# Pairing with a Strand, Packing on a Phenylalanine: A Binder for TsaE

The target is the *Staphylococcus* tRNA threonylcarbamoyladenosine biosynthesis protein TsaE, a bacterial protein that takes part in a tRNA modification. The site poses a mixed chemical problem. A target strand offers its backbone for pairing, greasy side chains lie close to polar ones, and charges of both signs sit around them. A binder has to satisfy all of this at once with a small surface.

No laboratory measurement supports anything said here about structure or binding; it is all computed. Each round tries one or more changes on the reference, the best design so far. A change is kept only if the prediction improves.

Target sequence: MRIKNIAEMQRFANLLTPLLKAQDVLLLDGDLGAGKTTLSQFIGKALGVKRHISSPTFNIIKSYKGDTLKFHHMDCYRLENSDEDLGFDEFFNDYAVTVVEWSTFIKDYLPDAFLKINIKVINEDEREIELEAKGQHFEEIKEQIIHV

Starting binder, the first reference: GRALRMKDEEGGALVYLDIEDLIQYLRTLSAESVRNGTVHSLTFEARGRSYRLEVDGDTVTLFDEDDNELLSEEVEENNSASLASLRAFLRAAQ

In the starting model, binder strand 2 pairs with target residues Ile60, Ile61 and Ser63. Helix 1 lies over target Phe58 and Arg78, while strand 1 and the loop after it face target Arg51, Glu90 and Phe91.

## The two helices

Hypothetically, would A88D make this binder worse at binding the target, or better? Ala88 is on binder helix 2 and has no steady contact with the target.

Prediction: Better, by a plain margin. Asp88 does not touch the target either, so the contacts don't explain the gain. A88D joins the reference.

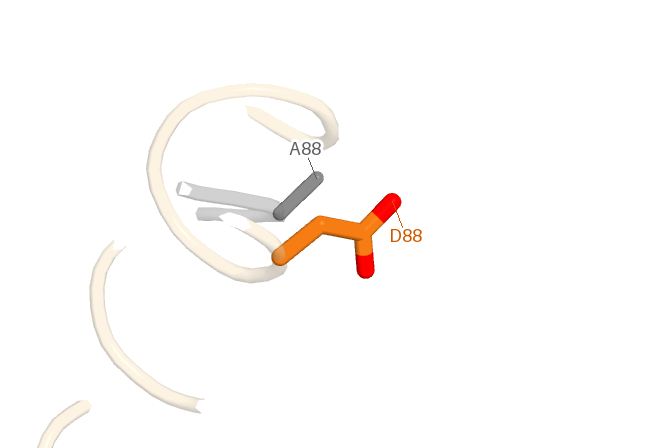
Close-up of A88D, with the old side chain gray and the new one orange; no target residue (blue) is close enough to be drawn. In every panel, a dashed line is a polar contact in that particular model; the text goes by what most predictions agree on, which may be fewer bonds.

Would you expect D21S to destabilise the binder–target complex? Asp21, on binder helix 1, forms a salt bridge with target Arg78.

Prediction: Yes, the complex is likely destabilised, plainly though not drastically. Ser21 still hydrogen-bonds to Arg78, and binder Leu14 now also packs on target Asn59. Swapping a charge pair for a neutral hydrogen bond may be the cost. The reference keeps Asp21.

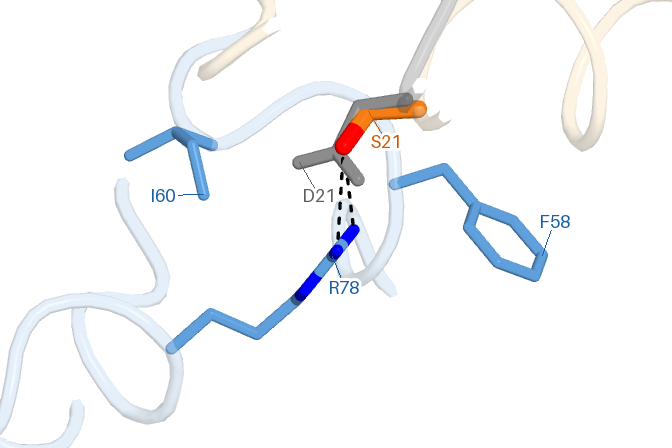
Close-up of D21S, with target residues Phe58, Ile60 and Arg78.

## Around Phe58 and Asn59

Does Y16F, made together with E76D, weaken binding? Tyr16, on binder strand 2, packs on target Phe58 and Asn59 and hydrogen-bonds to Asn59. Glu76 is in a binder loop, away from the target.

Prediction: No, the pair strengthens it, by a large margin. Phe16 keeps the packing on Phe58 and Asn59 but gives up the hydrogen bond. Leu14 gains contact with Asn59, and Asp76 still touches nothing on the target. A purely nonpolar ring may suit this greasy neighbourhood better, though the round doesn't separate the two changes. Both join the reference.

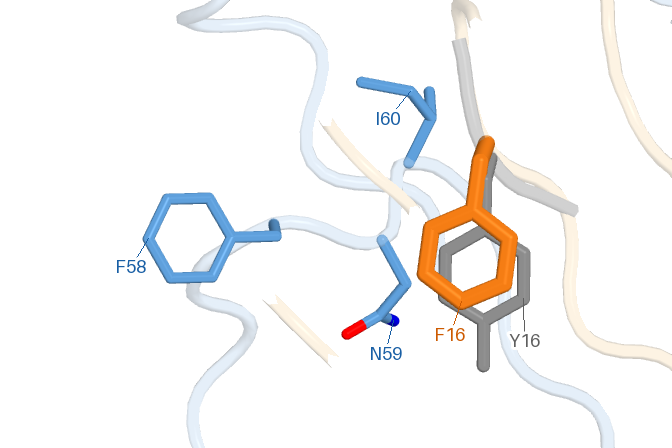
Close-up of Y16F, with target residues Phe58, Asn59 and Ile60.

Is L17T with Y25V something I'd regret ordering, binding-wise? Leu17, in the loop leading into binder helix 1, packs on target Leu79. Tyr25, on that helix, only grazes target Phe58, Asn59 and Lys62.

Prediction: Probably; binding gets much worse. Thr17 packs on Ile60 instead of Leu79, and Val25 packs on Phe58. Asp21 gains contact with Phe58 while Thr28 loses it. Thr17 is more polar than leucine and Val25 lacks the aromatic ring, so either could be to blame. Neither change is kept.

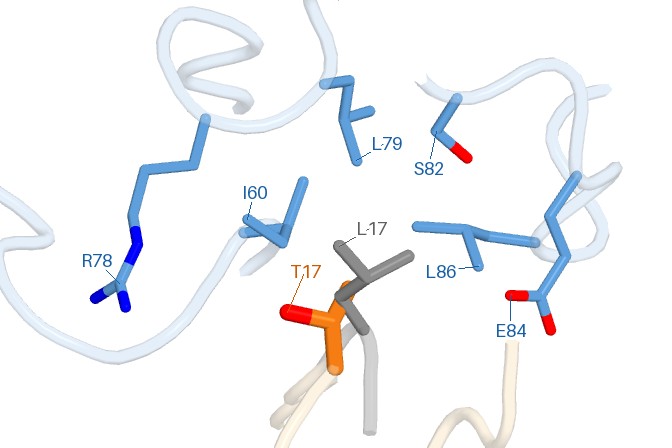
Close-up of L17T, with target residues Ile60, Arg78, Leu79, Ser82, Glu84 and Leu86.

Could Q24F cost the binder some of its grip on the target? Gln24, on binder helix 1, packs on target Phe58.

Prediction: Yes, the grip loosens, by a plain margin. Phe24 packs on Phe58 just as glutamine did, so the contact list offers no reason. It does show that placing one aromatic ring against another guarantees nothing. Gln24 stays.

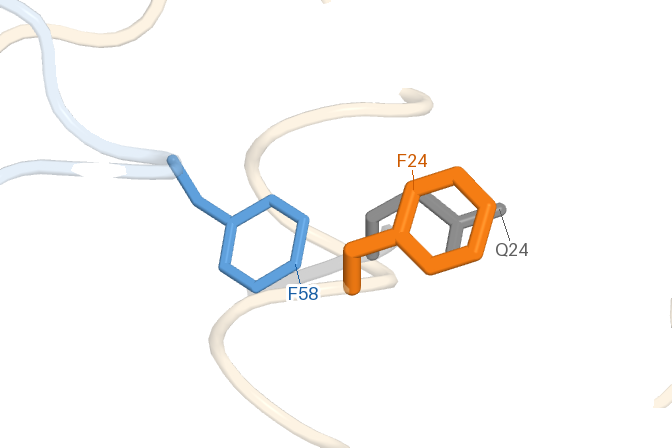
Close-up of Q24F, with target residue Phe58.

## Facing Arg78 and Lys62

Hypothetically, would R2L plus D21R make this binder worse at binding the target, or better? Arg2, near the start of the binder, uses its backbone to hydrogen-bond to target Glu84. Asp21 holds its salt bridge with target Arg78.

Prediction: Worse, plainly. Leu2 is left with only a faint touch on Glu84, and Arg21 packs on Phe58 with no salt bridge. Putting a positive charge where a negative one faced Arg78 is a likely problem, but the change at position 2 came along with it. The reference is unchanged.

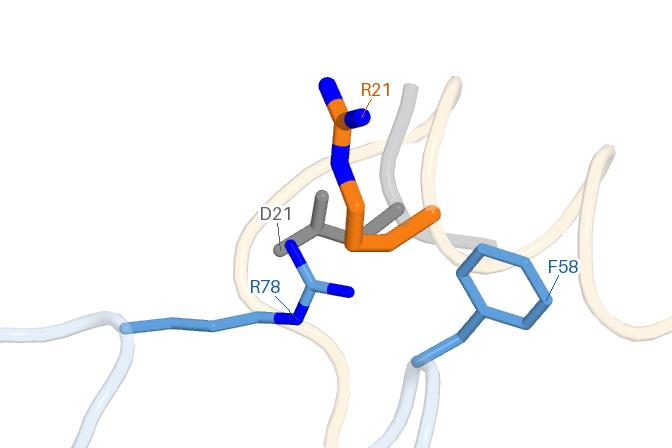
Close-up of D21R, with target residues Phe58 and Arg78.

Would you expect L14T with D21T to destabilise the complex? Leu14, on binder strand 2, packs on target Asn59 and Lys62; Asp21 again pairs with Arg78.

Prediction: Yes, the complex is likely destabilised, and heavily. Thr14 keeps Asn59 but loses Lys62, and Thr21 makes only slight contact with Phe58 and Arg78. Leu17 gains Ile60 and Tyr25 gains Phe58, while Arg2 loses its backbone hydrogen bond to Glu84. Less nonpolar surface at 14 and a missing charge at 21 may both contribute; the round can't divide the loss. Neither is kept.

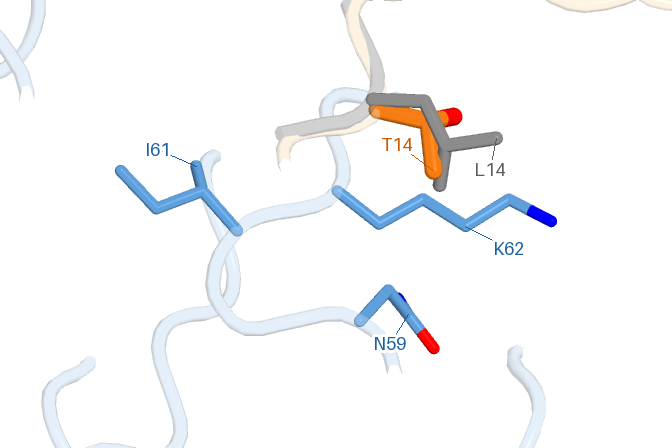
Close-up of L14T, with target residues Asn59, Ile61 and Lys62.

## The paired strands

Does A13I weaken binding? Ala13, on binder strand 2, pairs backbone to backbone with target Ser63 and packs on target Phe91.

Prediction: No, binding looks about the same. Ile13 keeps both contacts, though Arg2 loses its hydrogen bond to Glu84. The larger side chain apparently fits without adding a useful new contact. Ala13 remains in the reference.

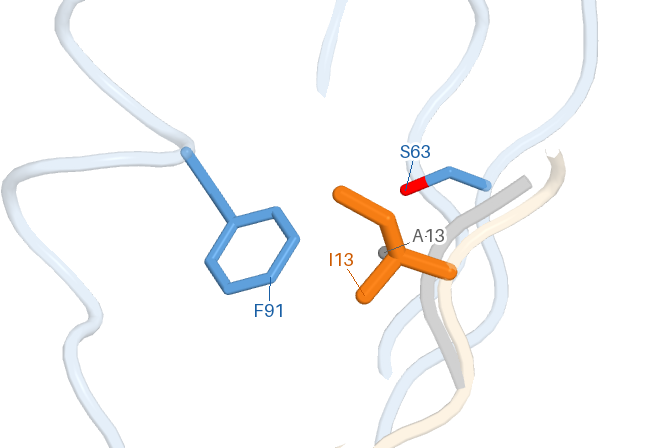
Close-up of A13I, with target residues Ser63 and Phe91.

Is V15I something I'd regret ordering, binding-wise? Val15, also on strand 2, pairs by backbone with target Ile60 and Ile61, and its side chain packs on Ile61, Leu86 and Phe91.

Prediction: Not really; binding is roughly unchanged. Ile15 repeats every one of those contacts, and again only the Arg2 hydrogen bond disappears. Valine and isoleucine are both nonpolar and similar in shape, which probably explains the tie. The reference keeps Val15.

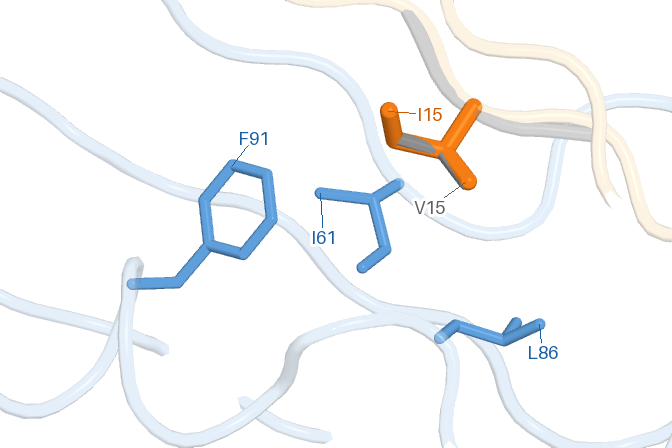
Close-up of V15I, with target residues Ile61, Leu86 and Phe91.

## The loops near Leu79 and Glu84

Could L17M cost the binder some of its grip on the target? Leu17 packs on target Leu79.

Prediction: No, the grip stays about as before. Met17 packs on both Ile60 and Leu79, and Asp21 gains contact with Phe58, while Arg2 loses its link to Glu84. One nonpolar side chain likely stands in for another here. Leu17 stays.

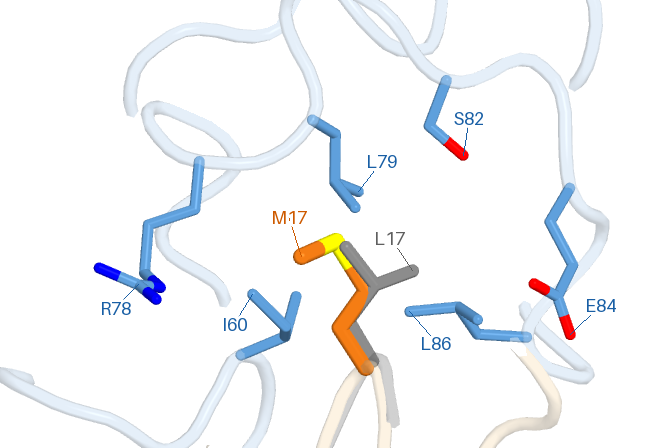
Close-up of L17M, with target residues Ile60, Arg78, Leu79, Ser82, Glu84 and Leu86.

Hypothetically, would R2Q make this binder worse at binding the target, or better? Arg2 reaches target Glu84 through a backbone hydrogen bond.

Prediction: Neither, or close to it. Gln2 only brushes Glu84, and the hydrogen bond is gone. That bond probably contributes little to the predicted binding. Arg2 remains.

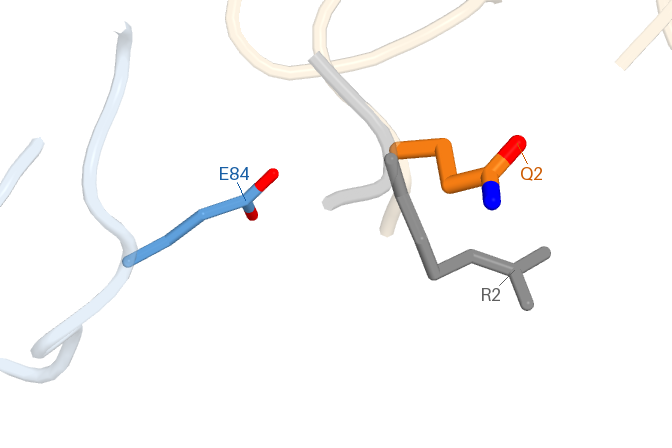
Close-up of R2Q, with target residue Glu84.

## The Arg51 end

Would you expect D8S with L14F to destabilise the complex? Asp8, on binder strand 1, forms a salt bridge with target Arg51. Leu14 packs on target Asn59 and Lys62.

Prediction: Yes, the complex is likely destabilised, by a large margin. Ser8 has no steady contact with the target, while Phe14 still packs on Asn59 and Lys62. The lost charge pair is the visible difference, but a poorer fit of the bulkier Phe14 can't be excluded. Both changes are dropped.

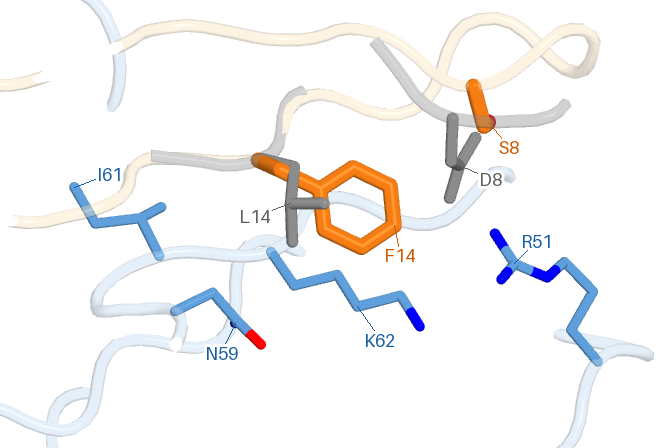
Close-up of L14F and D8S, with target residues Arg51, Asn59, Ile61 and Lys62.

Does E10D weaken binding? Glu10, in the loop after strand 1, packs on target Arg51 and forms a salt bridge with it.

Prediction: No, binding looks much the same. Asp10 keeps both the packing and the salt bridge. The negative charge seems to matter more than the length of the side chain that carries it. Glu10 stays.

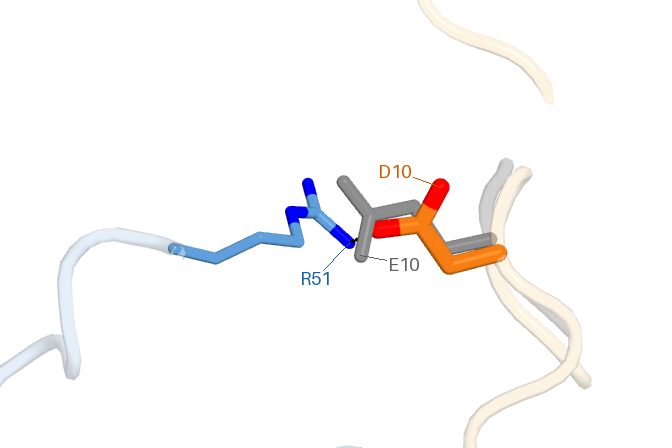
Close-up of E10D, with target residue Arg51.

## Outlying loops and helix 1

Is D58R something I'd regret ordering, binding-wise? Asp58 is in a binder loop with no steady contact with the target.

Prediction: Not really; binding is about unchanged. Arg58 makes no steady contact either. Even a full reversal of charge seems to matter little this far from the interface. Asp58 is kept.

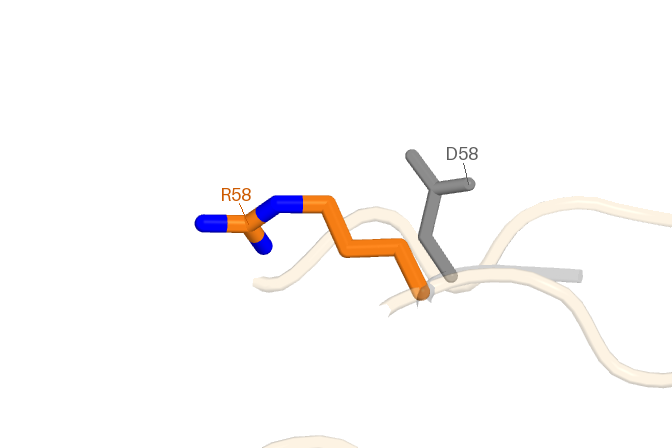
Close-up of D58R; no target residue is close enough to be drawn.

Could Q24K cost the binder some of its grip? Gln24 packs on target Phe58.

Prediction: No, the grip stays roughly as before. Lys24 still packs on Phe58, although its positive charge now sits near that of target Arg78. Any repulsion is apparently small or offset. Gln24 remains.

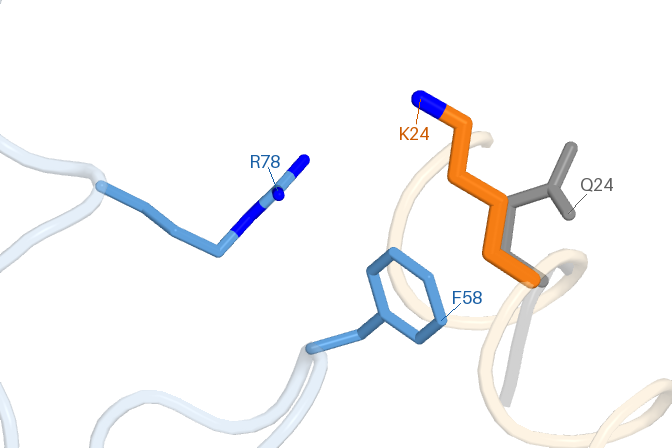
Close-up of Q24K, with target residues Phe58 and Arg78.

Hypothetically, would D56V with D76E make this binder worse at binding the target, or better? Asp56 is on binder strand 4 and Asp76 in a loop; neither steadily touches the target.

Prediction: Neither, to any clear degree. Val56 and Glu76 also stay clear of the target, which fits the flat result. Since D76E undoes the earlier E76D, most of the gain from that round probably came from Y16F. The reference doesn't change.

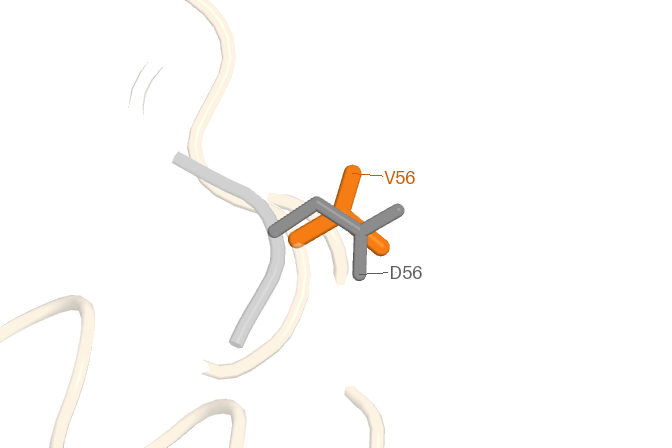
Close-up of D56V; no target residue is close enough to be drawn.

Would you expect D21G with D58R to destabilise the complex? Asp21 forms the salt bridge with target Arg78, and Asp58 touches nothing on the target.

Prediction: No, complex stability likely stays about the same. Gly21 barely reaches Phe58, the salt bridge is gone, and so is the Arg2 hydrogen bond to Glu84. Arg58 remains without contact. The Arg78 salt bridge therefore seems dispensable in some settings, and its loss alone may not explain the drop seen with serine. The reference stands.

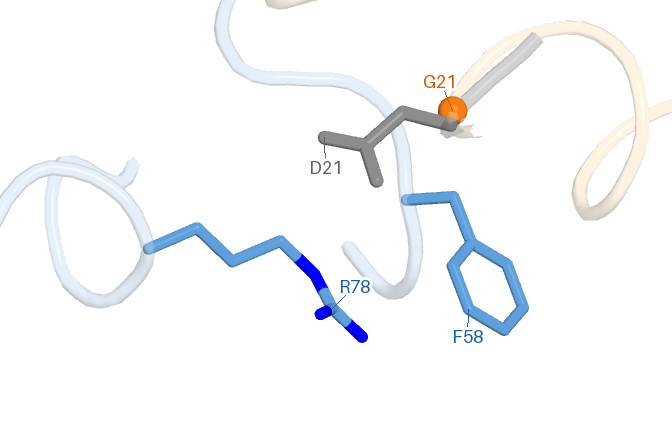
Close-up of D21G, with target residues Phe58 and Arg78.

## The best design

The best design carries A88D, Y16F and E76D, and is predicted to bind far better than the starting binder.

Best binder sequence: GRALRMKDEEGGALVFLDIEDLIQYLRTLSAESVRNGTVHSLTFEARGRSYRLEVDGDTVTLFDEDDNELLSEEVDENNSASLASLRDFLRAAQ

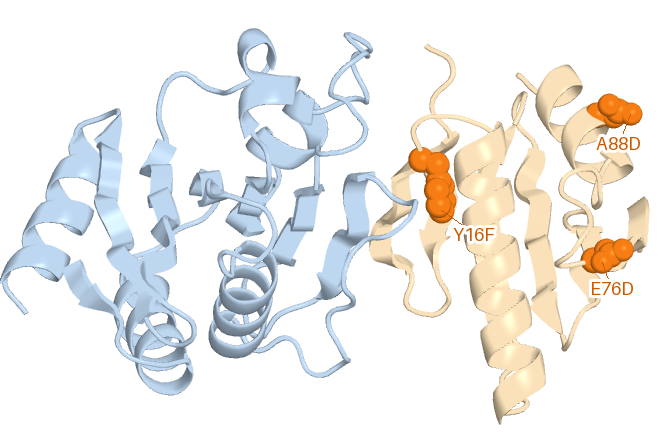
The whole final complex, with the target pale blue, the binder pale orange, and the side chains that differ from the start as orange spheres.

## What this target wants from a binder

The predictions favor a binder strand that pairs with target Ile60, Ile61 and Ser63. Along it, nonpolar side chains suit positions 13 and 15, where isoleucine does about as well as the original alanine or valine. Position 16 favors phenylalanine over tyrosine against Phe58 and Asn59. Leucine is the safest choice at 14, since threonine and phenylalanine both appeared in much weaker designs, each alongside another change. Position 17 accepts leucine or methionine; threonine is doubtful.

Facing Arg51, position 10 wants a negative charge, and either acid serves. Aspartate at 8 is worth keeping, though its loss was tested only together with L14F. Arg5, which pairs with Glu90 and packs on Phe91, was never varied.

On helix 1, position 24 takes glutamine or lysine, but phenylalanine is best avoided. Aspartate is a sensible default at 21: serine is predicted to be worse, arginine and threonine appeared in weaker designs, and glycine came out level alongside D58R. At position 2, the backbone contact with Glu84 seems to count for little.

Away from the interface, positions 56, 58 and 76 appear tolerant. Position 88 is the reminder that a residue touching nothing on the target can still shift the prediction, for reasons the contacts don't reveal.